The target was a Sel1 repeat family protein from Eubacteriales, and the sequence used may be a single domain of it. The binding site was a largely helical surface combining aromatic and aliphatic side chains with polar and charged ones.

Target sequence: MAIRLFGKHRNKTEKKAEMKYNEGMTFIANGYWDEAFAPICEAAELGHRGATGQLAMMYFFGKGCECNKNEGMRLLKLSAERGNPYSCYAFAALFDNGAAGITAEEAEAMCRIAAEAGVEEAEERLKRGFGNQRQIEKD

Starting design, a 66-residue minibinder: MTEEEFFRLAKEKIEKYVETEEERKFFLEIAEDAAKLFKTPQDLKIAFDLAVYLLKQFRAWKESQQ

A model of the two together, with the target as the first chain:
Amino acid sequence: MAIRLFGKHRNKTEKKAEMKYNEGMTFIANGYWDEAFAPICEAAELGHRGATGQLAMMYFFGKGCECNKNEGMRLLKLSAERGNPYSCYAFAALFDNGAAGITAEEAEAMCRIAAEAGVEEAEERLKRGFGNQRQIEKD
Amino acid sequence: MTEEEFFRLAKEKIEKYVETEEERKFFLEIAEDAAKLFKTPQDLKIAFDLAVYLLKQFRAWKESQQ
């Protein structure tokens, strides 16, 4: 009984991370990106895997913070390494769009993780293979 | 970047991925801001792919709140 009521040993950080993630996503749902940044950042620092991917995208788009593509890439890679399936697909899509620092092996591995989690775009992408970085439209 | 290319790519992603009017507003707000920050055709395609990712993450979060 007491362990259930006070299961805080394992859940304290996770509960705080989830609370901050929900606070940030609620701001985002209402269009308050500037207000969302601090709680999303805190959730990511506490290890929330969804928040890490969300923060990466906020840096990519400059939503709630100044745009920083390098920080966005770093956080996206971290989120994908933590198993966020949407981050895994986004990481593979960046390879296809010529982003530096991503190998074909990494992109394929991440795409397989996303496909196994049910991301349909990743399933389709795997059929084409990852030989070279795909160019998005030539000049 | 041309407005024609932006609208073509936006329409394609909306038709394929967007399910509600709320999602449409969310996607377009992100995509429009991202397109202002990304100035090459390559970056524009990346911006739309990432906006779809954000849309799917938003949808997953909303479903988890029910």
């Amino acid at each position: 009984m007491a362990i259930r009521l006070f299961g805080k040993h394992r859940n304290k950080t996770e509960k705080k991370a989830e609370m901050k993630y929900n606070e940030g996503m609620t701001f985002i749902a209402n269009g308050y990106w500037d207000e969302a940044f601090a709680p999303i950042c805190e959730a990511a620092e506490l290890g929330h895997r969804g928040a890490t991917g969300q923060l990466a995208m906020m840096y990519f788009f400059g939503k709630g913070c100044e745009c920083n593509k390098n920080e966005g890439m770093r956080l996206l890679k971290l989120s994908a390494e933590r198993g966020n399936p949407y981050s895994c697909y986004a990481f593979a899509a960046l390879f296809d769009n010529g982003a530096a620092g991503i190998t074909a092996e990494e992109a394929e591995a991440m795409c397989r993780i996303a496909a196994e989690a049910g991301v349909e775009e990743a399933e389709e992408r795997l059929k084409r293979g990852f030989g070279n970085q795909r160019q998005i439209e030539k000049d | 970047m041309t407005e024609e290319e932006f609208f073509r790519l936006a329409k394609e992603k909306i038709e394929k991925y967007v399910e509600t009017e709320e999602e449409r507003k969310f996607f377009l707000e992100i995509a429009e801001d991202a397109a202002k920050l990304f100035k090459t055709p390559q970056d524009l395609k990346i911006a739309f792919d990432l906006a779809v990712y954000l849309l799917k993450q938003f949808r997953a979060w909303k479903e988890s709140q029910q």

The binder's second helix lay against target Ile28, Trp33, Phe61 and Lys63, while its third ran from target Asn97 past Met57 and Tyr86 to Asn22. All structures and binding effects described here came from computation rather than experiment. Mutations refer to the binder, and each trial was compared with the working design, the best found up to that point.

The first trial, Q42H, left predicted affinity about the same. Gln42, in the third helix, had hydrogen-bonded to the backbone of target Asn97. Histidine kept that bond and added further hydrogen bonding and packing with the same residue, to no evident benefit. Gln42 was retained.

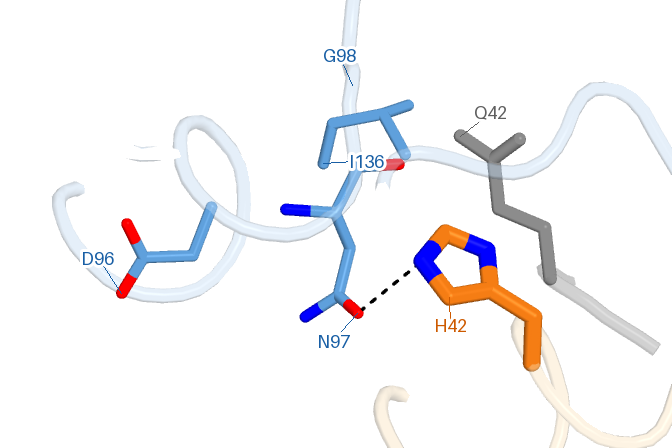
Q42H near target Asp96, Asn97 and Gly98, with the old side chain in gray, the new one in orange and target residues in blue. In every panel, a dashed line is a polar contact in that particular model; some don't hold up in repeat predictions, and the text doesn't count them.

Y53W also made little difference to predicted affinity. Tyr53, midway along the third helix, had rested against target Tyr86 and Ala90, whereas the larger indole met target Gly53, Met57 and Tyr86. One set of packing partners seemed simply to replace another, and the mutation was set aside.

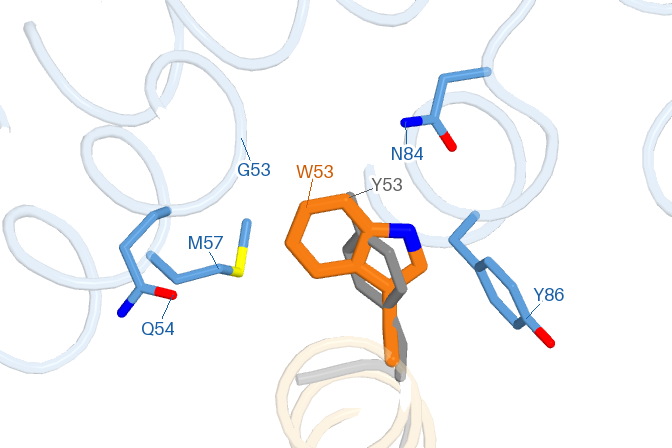
Y53W with target Gly53, Met57 and Tyr86, the old binder superimposed on the new pose.

With Q42K, predicted affinity was essentially unchanged. Lysine gave up the glutamine's hydrogen bond to the backbone of target Asn97 and only grazed Asn97 and Gly98, suggesting that this bond contributed little. The working design stayed as it was.

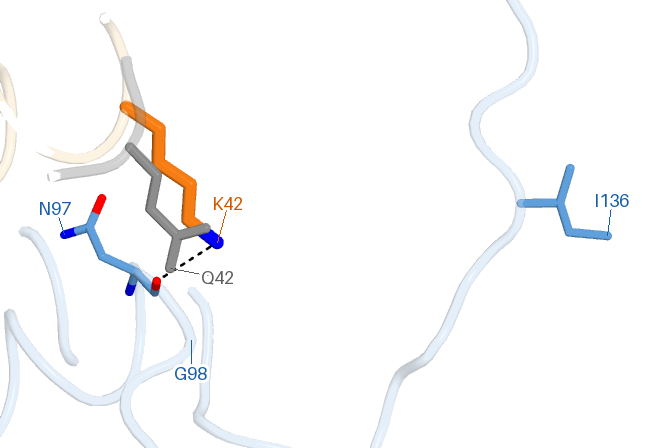
Q42K beside target Asn97 and Gly98.

Y53A gave higher predicted affinity and became the working design. In place of the tyrosine's packing, alanine made only light contact with target Met57, Tyr86 and Ala90. Elsewhere, binder Ile30 reached target Lys63, and new hydrogen bonds joined the backbone of binder Leu37 to target Lys69 and binder Gln57 to target Asn84. A small side chain may have let the helices settle in a way that neither aromatic residue allowed.

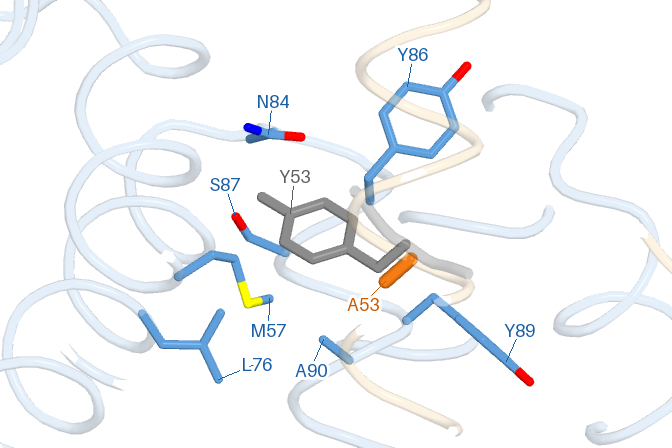
Y53A among target Met57, Tyr86, Tyr89 and Ala90.

Predicted affinity rose again with D33A/Q42K, and both mutations were carried forward. Alanine removed the salt bridge from Asp33, in the second helix, to target Lys63 and lay loosely near target Phe61. Lys42 again lost the bond to target Asn97, while binder Phe26 gained contact with target Ile28. Burying a carboxylate beside an aromatic ring can be costly, which might explain the gain, but D33A was never tested alone.

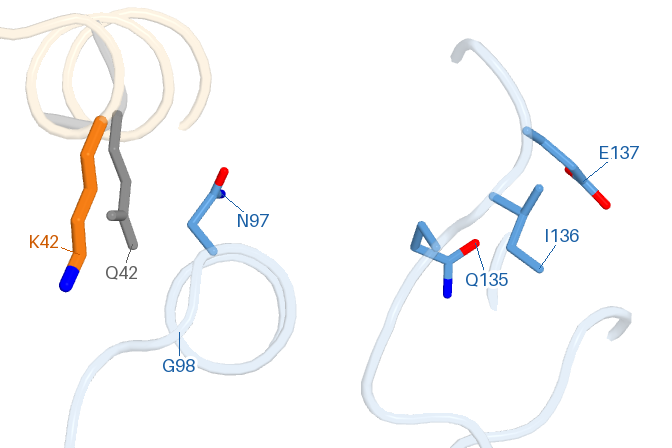
Q42K with target Asn97, Gly98 and Ile136.

The next trial, A33V/F38M, lowered predicted affinity and was discarded. Valine pressed more fully than alanine against target Phe61 and Lys63, and binder Leu50 picked up target Ala90. In the loop after the second helix, however, Met38 touched target Phe60 instead of Phe61 and Lys69, the phenylalanine's partners. Loss of the ring was a plausible cause, although the two effects could not be separated.

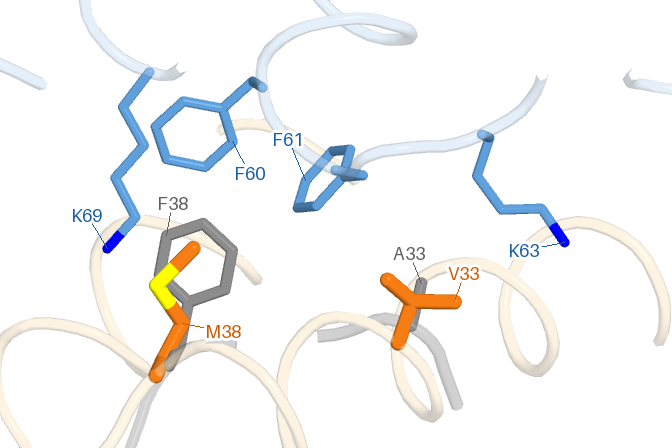
A33V/F38M with target Phe60, Phe61, Lys63 and Lys69.

A33Q/K42Y likewise had lower predicted affinity and was not kept. Gln33 went beyond alanine's light contact, lying against target Phe61 and Lys63 and hydrogen-bonding to the Phe61 backbone. Tyr42, as loosely engaged as the lysine, skimmed target Asp96 and Asn97. Binder Leu50 gained target Ala90, but binder Leu37 lost target Cys67. Extra contacts at position 33 had again come without an improvement, though neither mutation could be blamed individually.

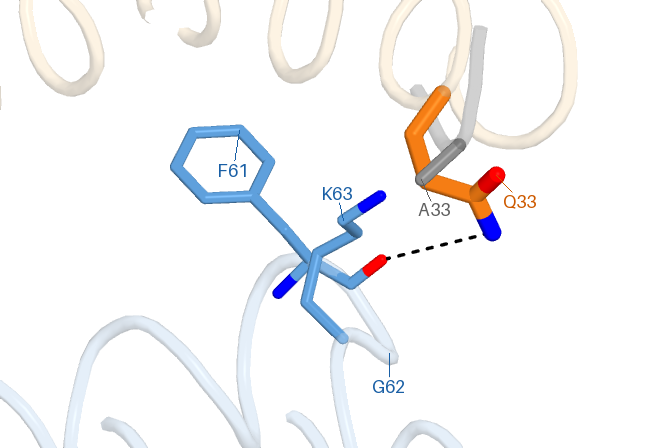
A33Q beside target Phe61, Gly62 and Lys63.

For I30V, in the second helix, predicted affinity was lower, so isoleucine stayed. Both side chains contacted target Trp33 and Phe61, leaving no changed partner to explain the result. Valine, shorter by one carbon, may have filled the space less well in this particular design.

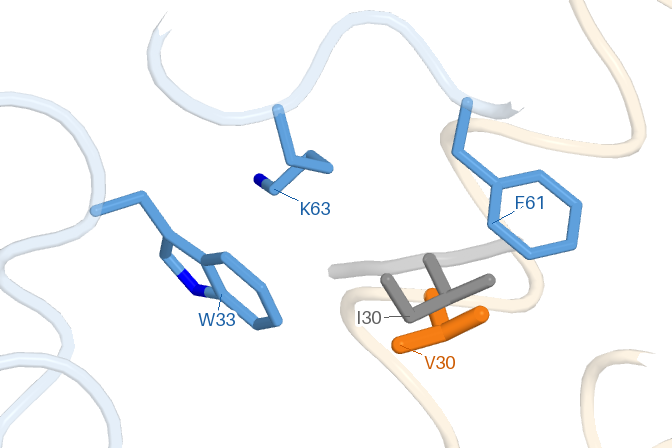
I30V with target Trp33, Phe61 and Lys63.

L37Y raised predicted affinity and was adopted. Like leucine, the tyrosine near the end of the second helix lay against target Phe61 and Cys67, with its backbone hydrogen-bonded to target Lys69. Since the partners were the same, the advantage may have come from a broad ring covering this hydrophobic patch more completely.

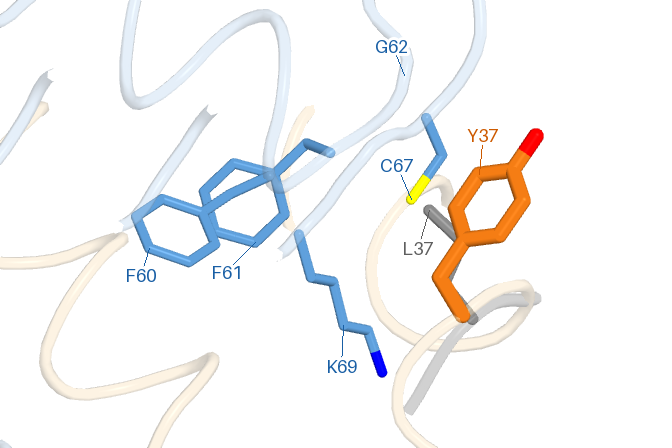
L37Y with target Phe61, Cys67 and Lys69.

F26V/D43E had no appreciable effect on predicted affinity, and neither mutation was retained. Early in the second helix, valine kept the phenylalanine's contact with target Trp33 but no longer reached target Ile28. Glu43, in the third helix, stayed at the fringe of target Lys69, as the aspartate had. A large ring at position 26 appeared dispensable.

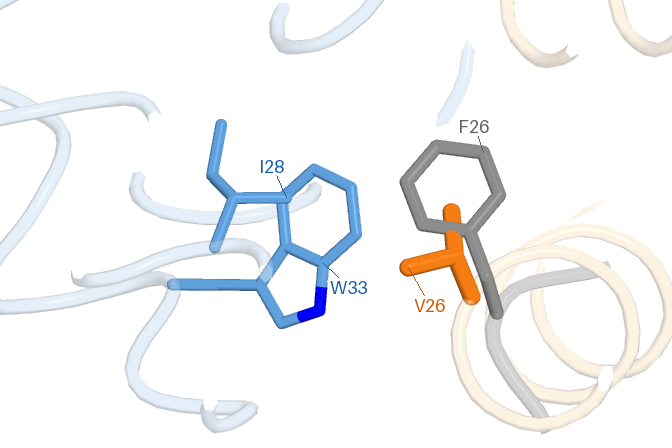
F26V beside target Ile28 and Trp33.

The third-helix pair I46M/A51M produced higher predicted affinity and entered the working design. Met46 kept the isoleucine's partners, target Leu94 and Asn97, and Met51, like alanine, only brushed target Phe61. The clearer changes were remote. In the first helix, Lys13 formed a salt bridge and Tyr17 a hydrogen bond with target Glu121, while binder Ile30 regained target Lys63. Binder Glu29, Ala33 and Ala53 lost contact with target Trp33, Lys63 and Ala90, respectively. The flexible methionines may have allowed the binder to reseat, but their separate roles were unresolved.

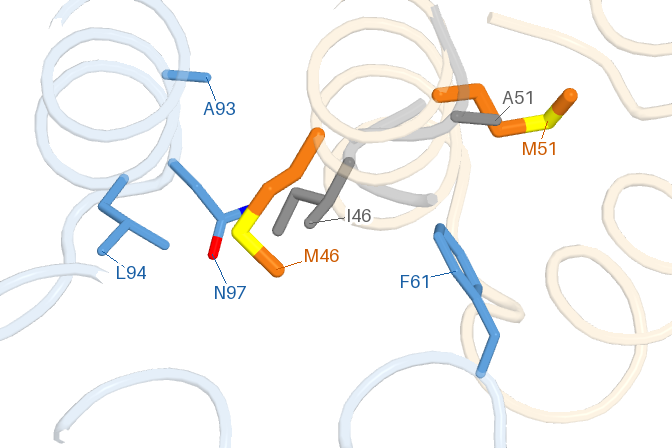
I46M/A51M with target Phe61, Ala93, Leu94 and Asn97.

After K16Y, predicted affinity remained much as before, and the lysine was kept. The mutation removed a salt bridge from the first helix to target Glu120, and tyrosine found no lasting partner. Binder Tyr17 and Val52 also lost their contacts with target Glu121. These interactions at the acidic edge of the site seemed to count for little, perhaps because water competes for exposed polar groups.

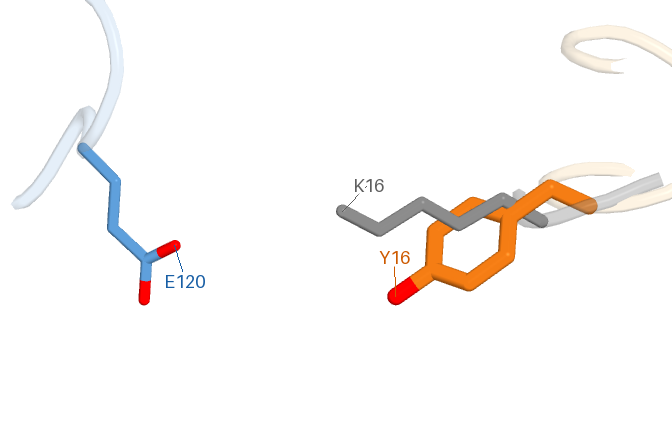
K16Y near target Glu120.

I30V was then tried on the updated working design, where it gave higher predicted affinity and was accepted. Isoleucine and valine both touched target Trp33, Phe61 and Lys63, so the contacts did not explain the reversal. Tyr37, Met46 and Met51 had entered the binder since the earlier attempt, and the preferred size at position 30 may have depended on these surroundings.

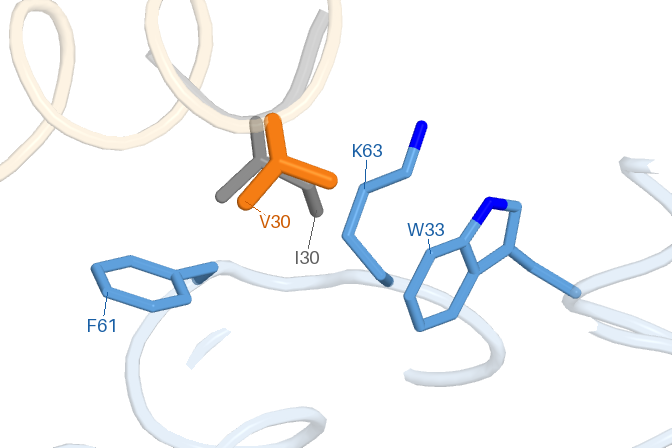
I30V among target Trp33, Phe61 and Lys63.

D43E on its own was neutral for predicted affinity and was not taken up. Asp43 by now hydrogen-bonded to target Asn97, whereas the longer glutamate merely approached target Lys69. Binder Lys42 lost the hydrogen bonds it had developed with Asn97, but binder Asp49 gained one, possibly compensating.

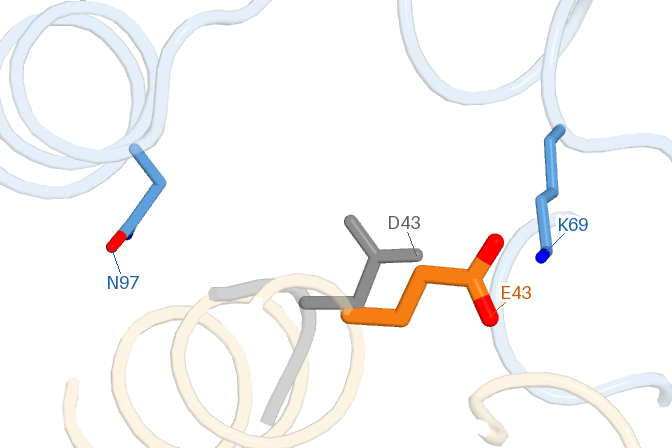
D43E with target Lys69 and Asn97.

Predicted affinity fell with A34M, and alanine was retained. Both residues sat in the second helix against target Phe61, but with methionine present, binder Met51 lost its own contact with that ring. The longer side chain probably crowded a space already shared by several binder residues.

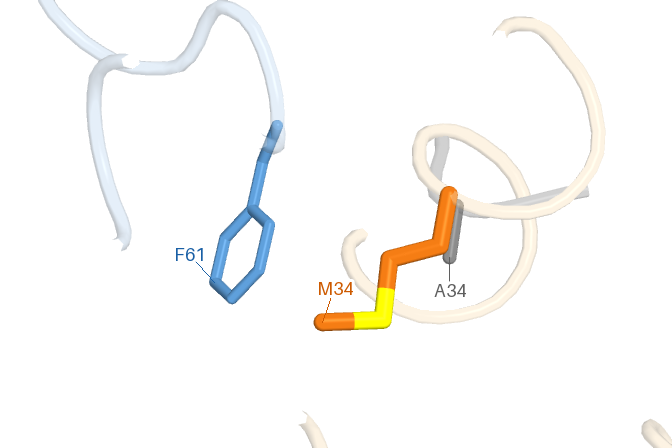
A34M against target Phe61.

A34V/Q65M was also rejected, with lower predicted affinity. Valine still touched target Phe61, but binder Leu50 and Met51 lost that ring and binder Val30 lost target Lys63. Near the C-terminus, Met65 replaced the glutamine's hydrogen bond to target Asn22 with packing alone. Crowding at position 34 would fit the previous trial, although the missing hydrogen bond might also have contributed.

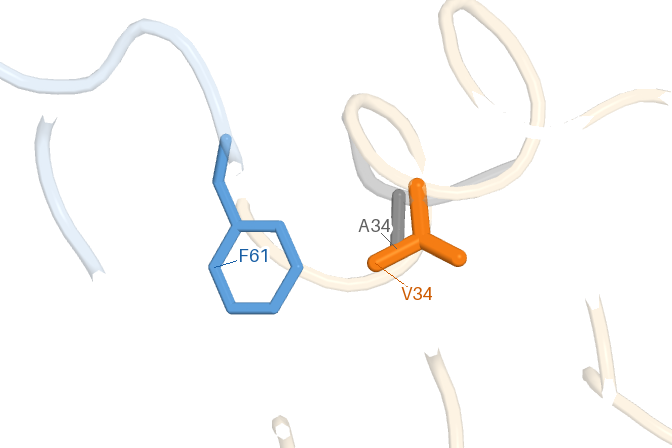
A34V against target Phe61.

D43E/D49A reduced predicted affinity and was dropped. Glu43 traded the hydrogen bond to target Asn97 for a salt bridge with target Lys69. In the third helix, Asp49 had hydrogen-bonded to target Tyr89 and lain against Tyr89 and Ala93, both of which alanine hardly reached. Binder Lys45 gained contact with Asn97, while Lys42 lost its bonds there and Lys16 its salt bridge to target Glu120. Because D43E alone had been neutral in the same design, removal of Asp49 was the likelier cause.

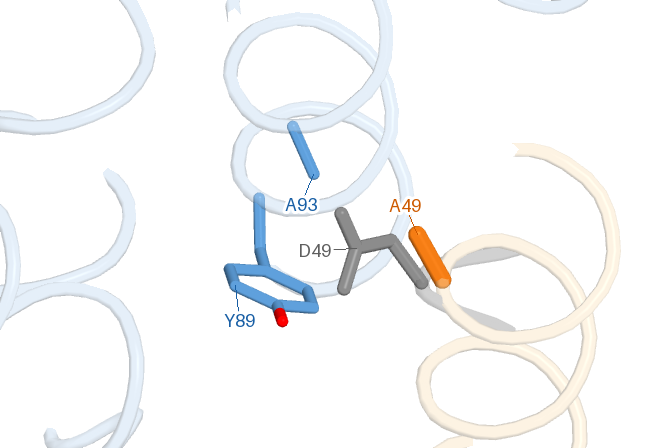
D49A beside target Tyr89 and Ala93.

F26S/F58W left predicted affinity roughly level, and the working design was unchanged. Phe26, which now rested on target Ala29, Asn30 and Gly31, gave way to a serine hydrogen-bonded to target Trp33. In the third helix, Trp58 extended the phenylalanine's contact with target Ala29 to Met25 and Ile28, and binder Met46 gained target Phe60. Either both positions were tolerant or their effects cancelled.

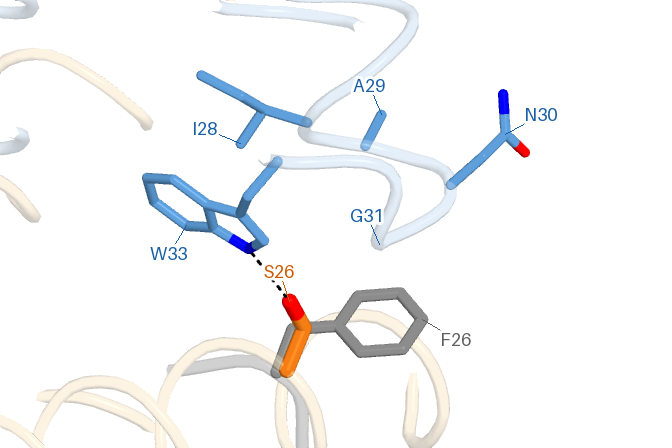
F26S with target Ala29, Asn30, Gly31 and Trp33.

With F38V, predicted affinity was far lower, and the mutation was discarded. Phe38 had reached from the loop to target Phe60, Phe61 and Lys69, whereas valine made no stable contact. Binder Lys13 and Lys16 lost their salt bridges to target Glu121 and Glu120. Binder Phe26 shifted from target Ala29 toward Ile28 and Trp33, and binder Glu29 hydrogen-bonded to Trp33. Such widespread changes suggested that the ring anchored the whole pose, consistent with the earlier decline when methionine occupied this position.

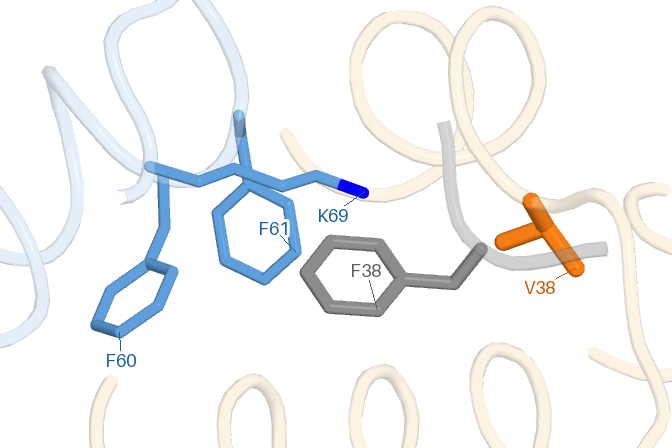
F38V with target Phe60, Phe61 and Lys69.

The best design overall carried I30V/D33A/L37Y/Q42K/I46M/A51M/Y53A. Its predicted affinity was far higher than that of the starting design, and its interface was modelled with confidence.

Final design: MTEEEFFRLAKEKIEKYVETEEERKFFLEVAEAAAKYFKTPKDLKMAFDLMVALLKQFRAWKESQQ

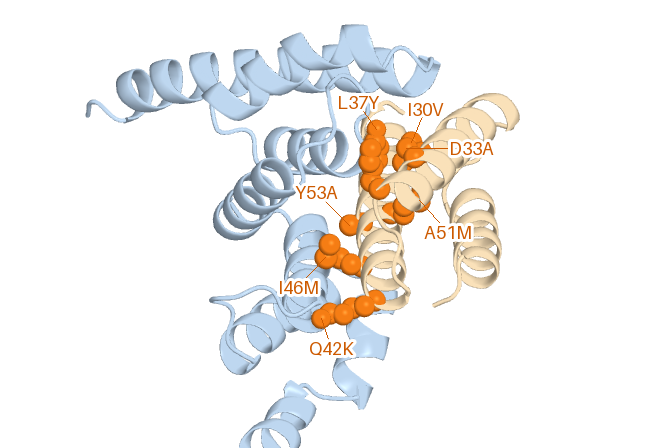
The final complex, with the target in pale blue, the binder in pale orange and side chains that differ from the start as orange spheres.

Taken together, the predictions favored close hydrophobic coverage of target Met57, Phe60 and Phe61. This came from aromatic rings at binder positions 37 and 38, a small alanine at 34, and aliphatic residues at 30, 50 and 54, with the best size at 30 depending on context. Along the third helix, they favored alanine at 53, opposite target Tyr86, and apparently aspartate at 49, opposite target Tyr89. Ala33, Lys42, Met46 and Met51 were favored only as members of pairs. Binder Gln57 and Trp61 anchored the region around target Tyr21 but were never varied.

The predictions argued against shrinking binder Phe38 above all, and also against enlarging Ala34, placing a ring at 53 or stripping Asp49 of its carboxylate. Positions 16, 26, 42 and 43 appeared more tolerant, and an added hydrogen bond or salt bridge was no reliable guide to higher predicted affinity.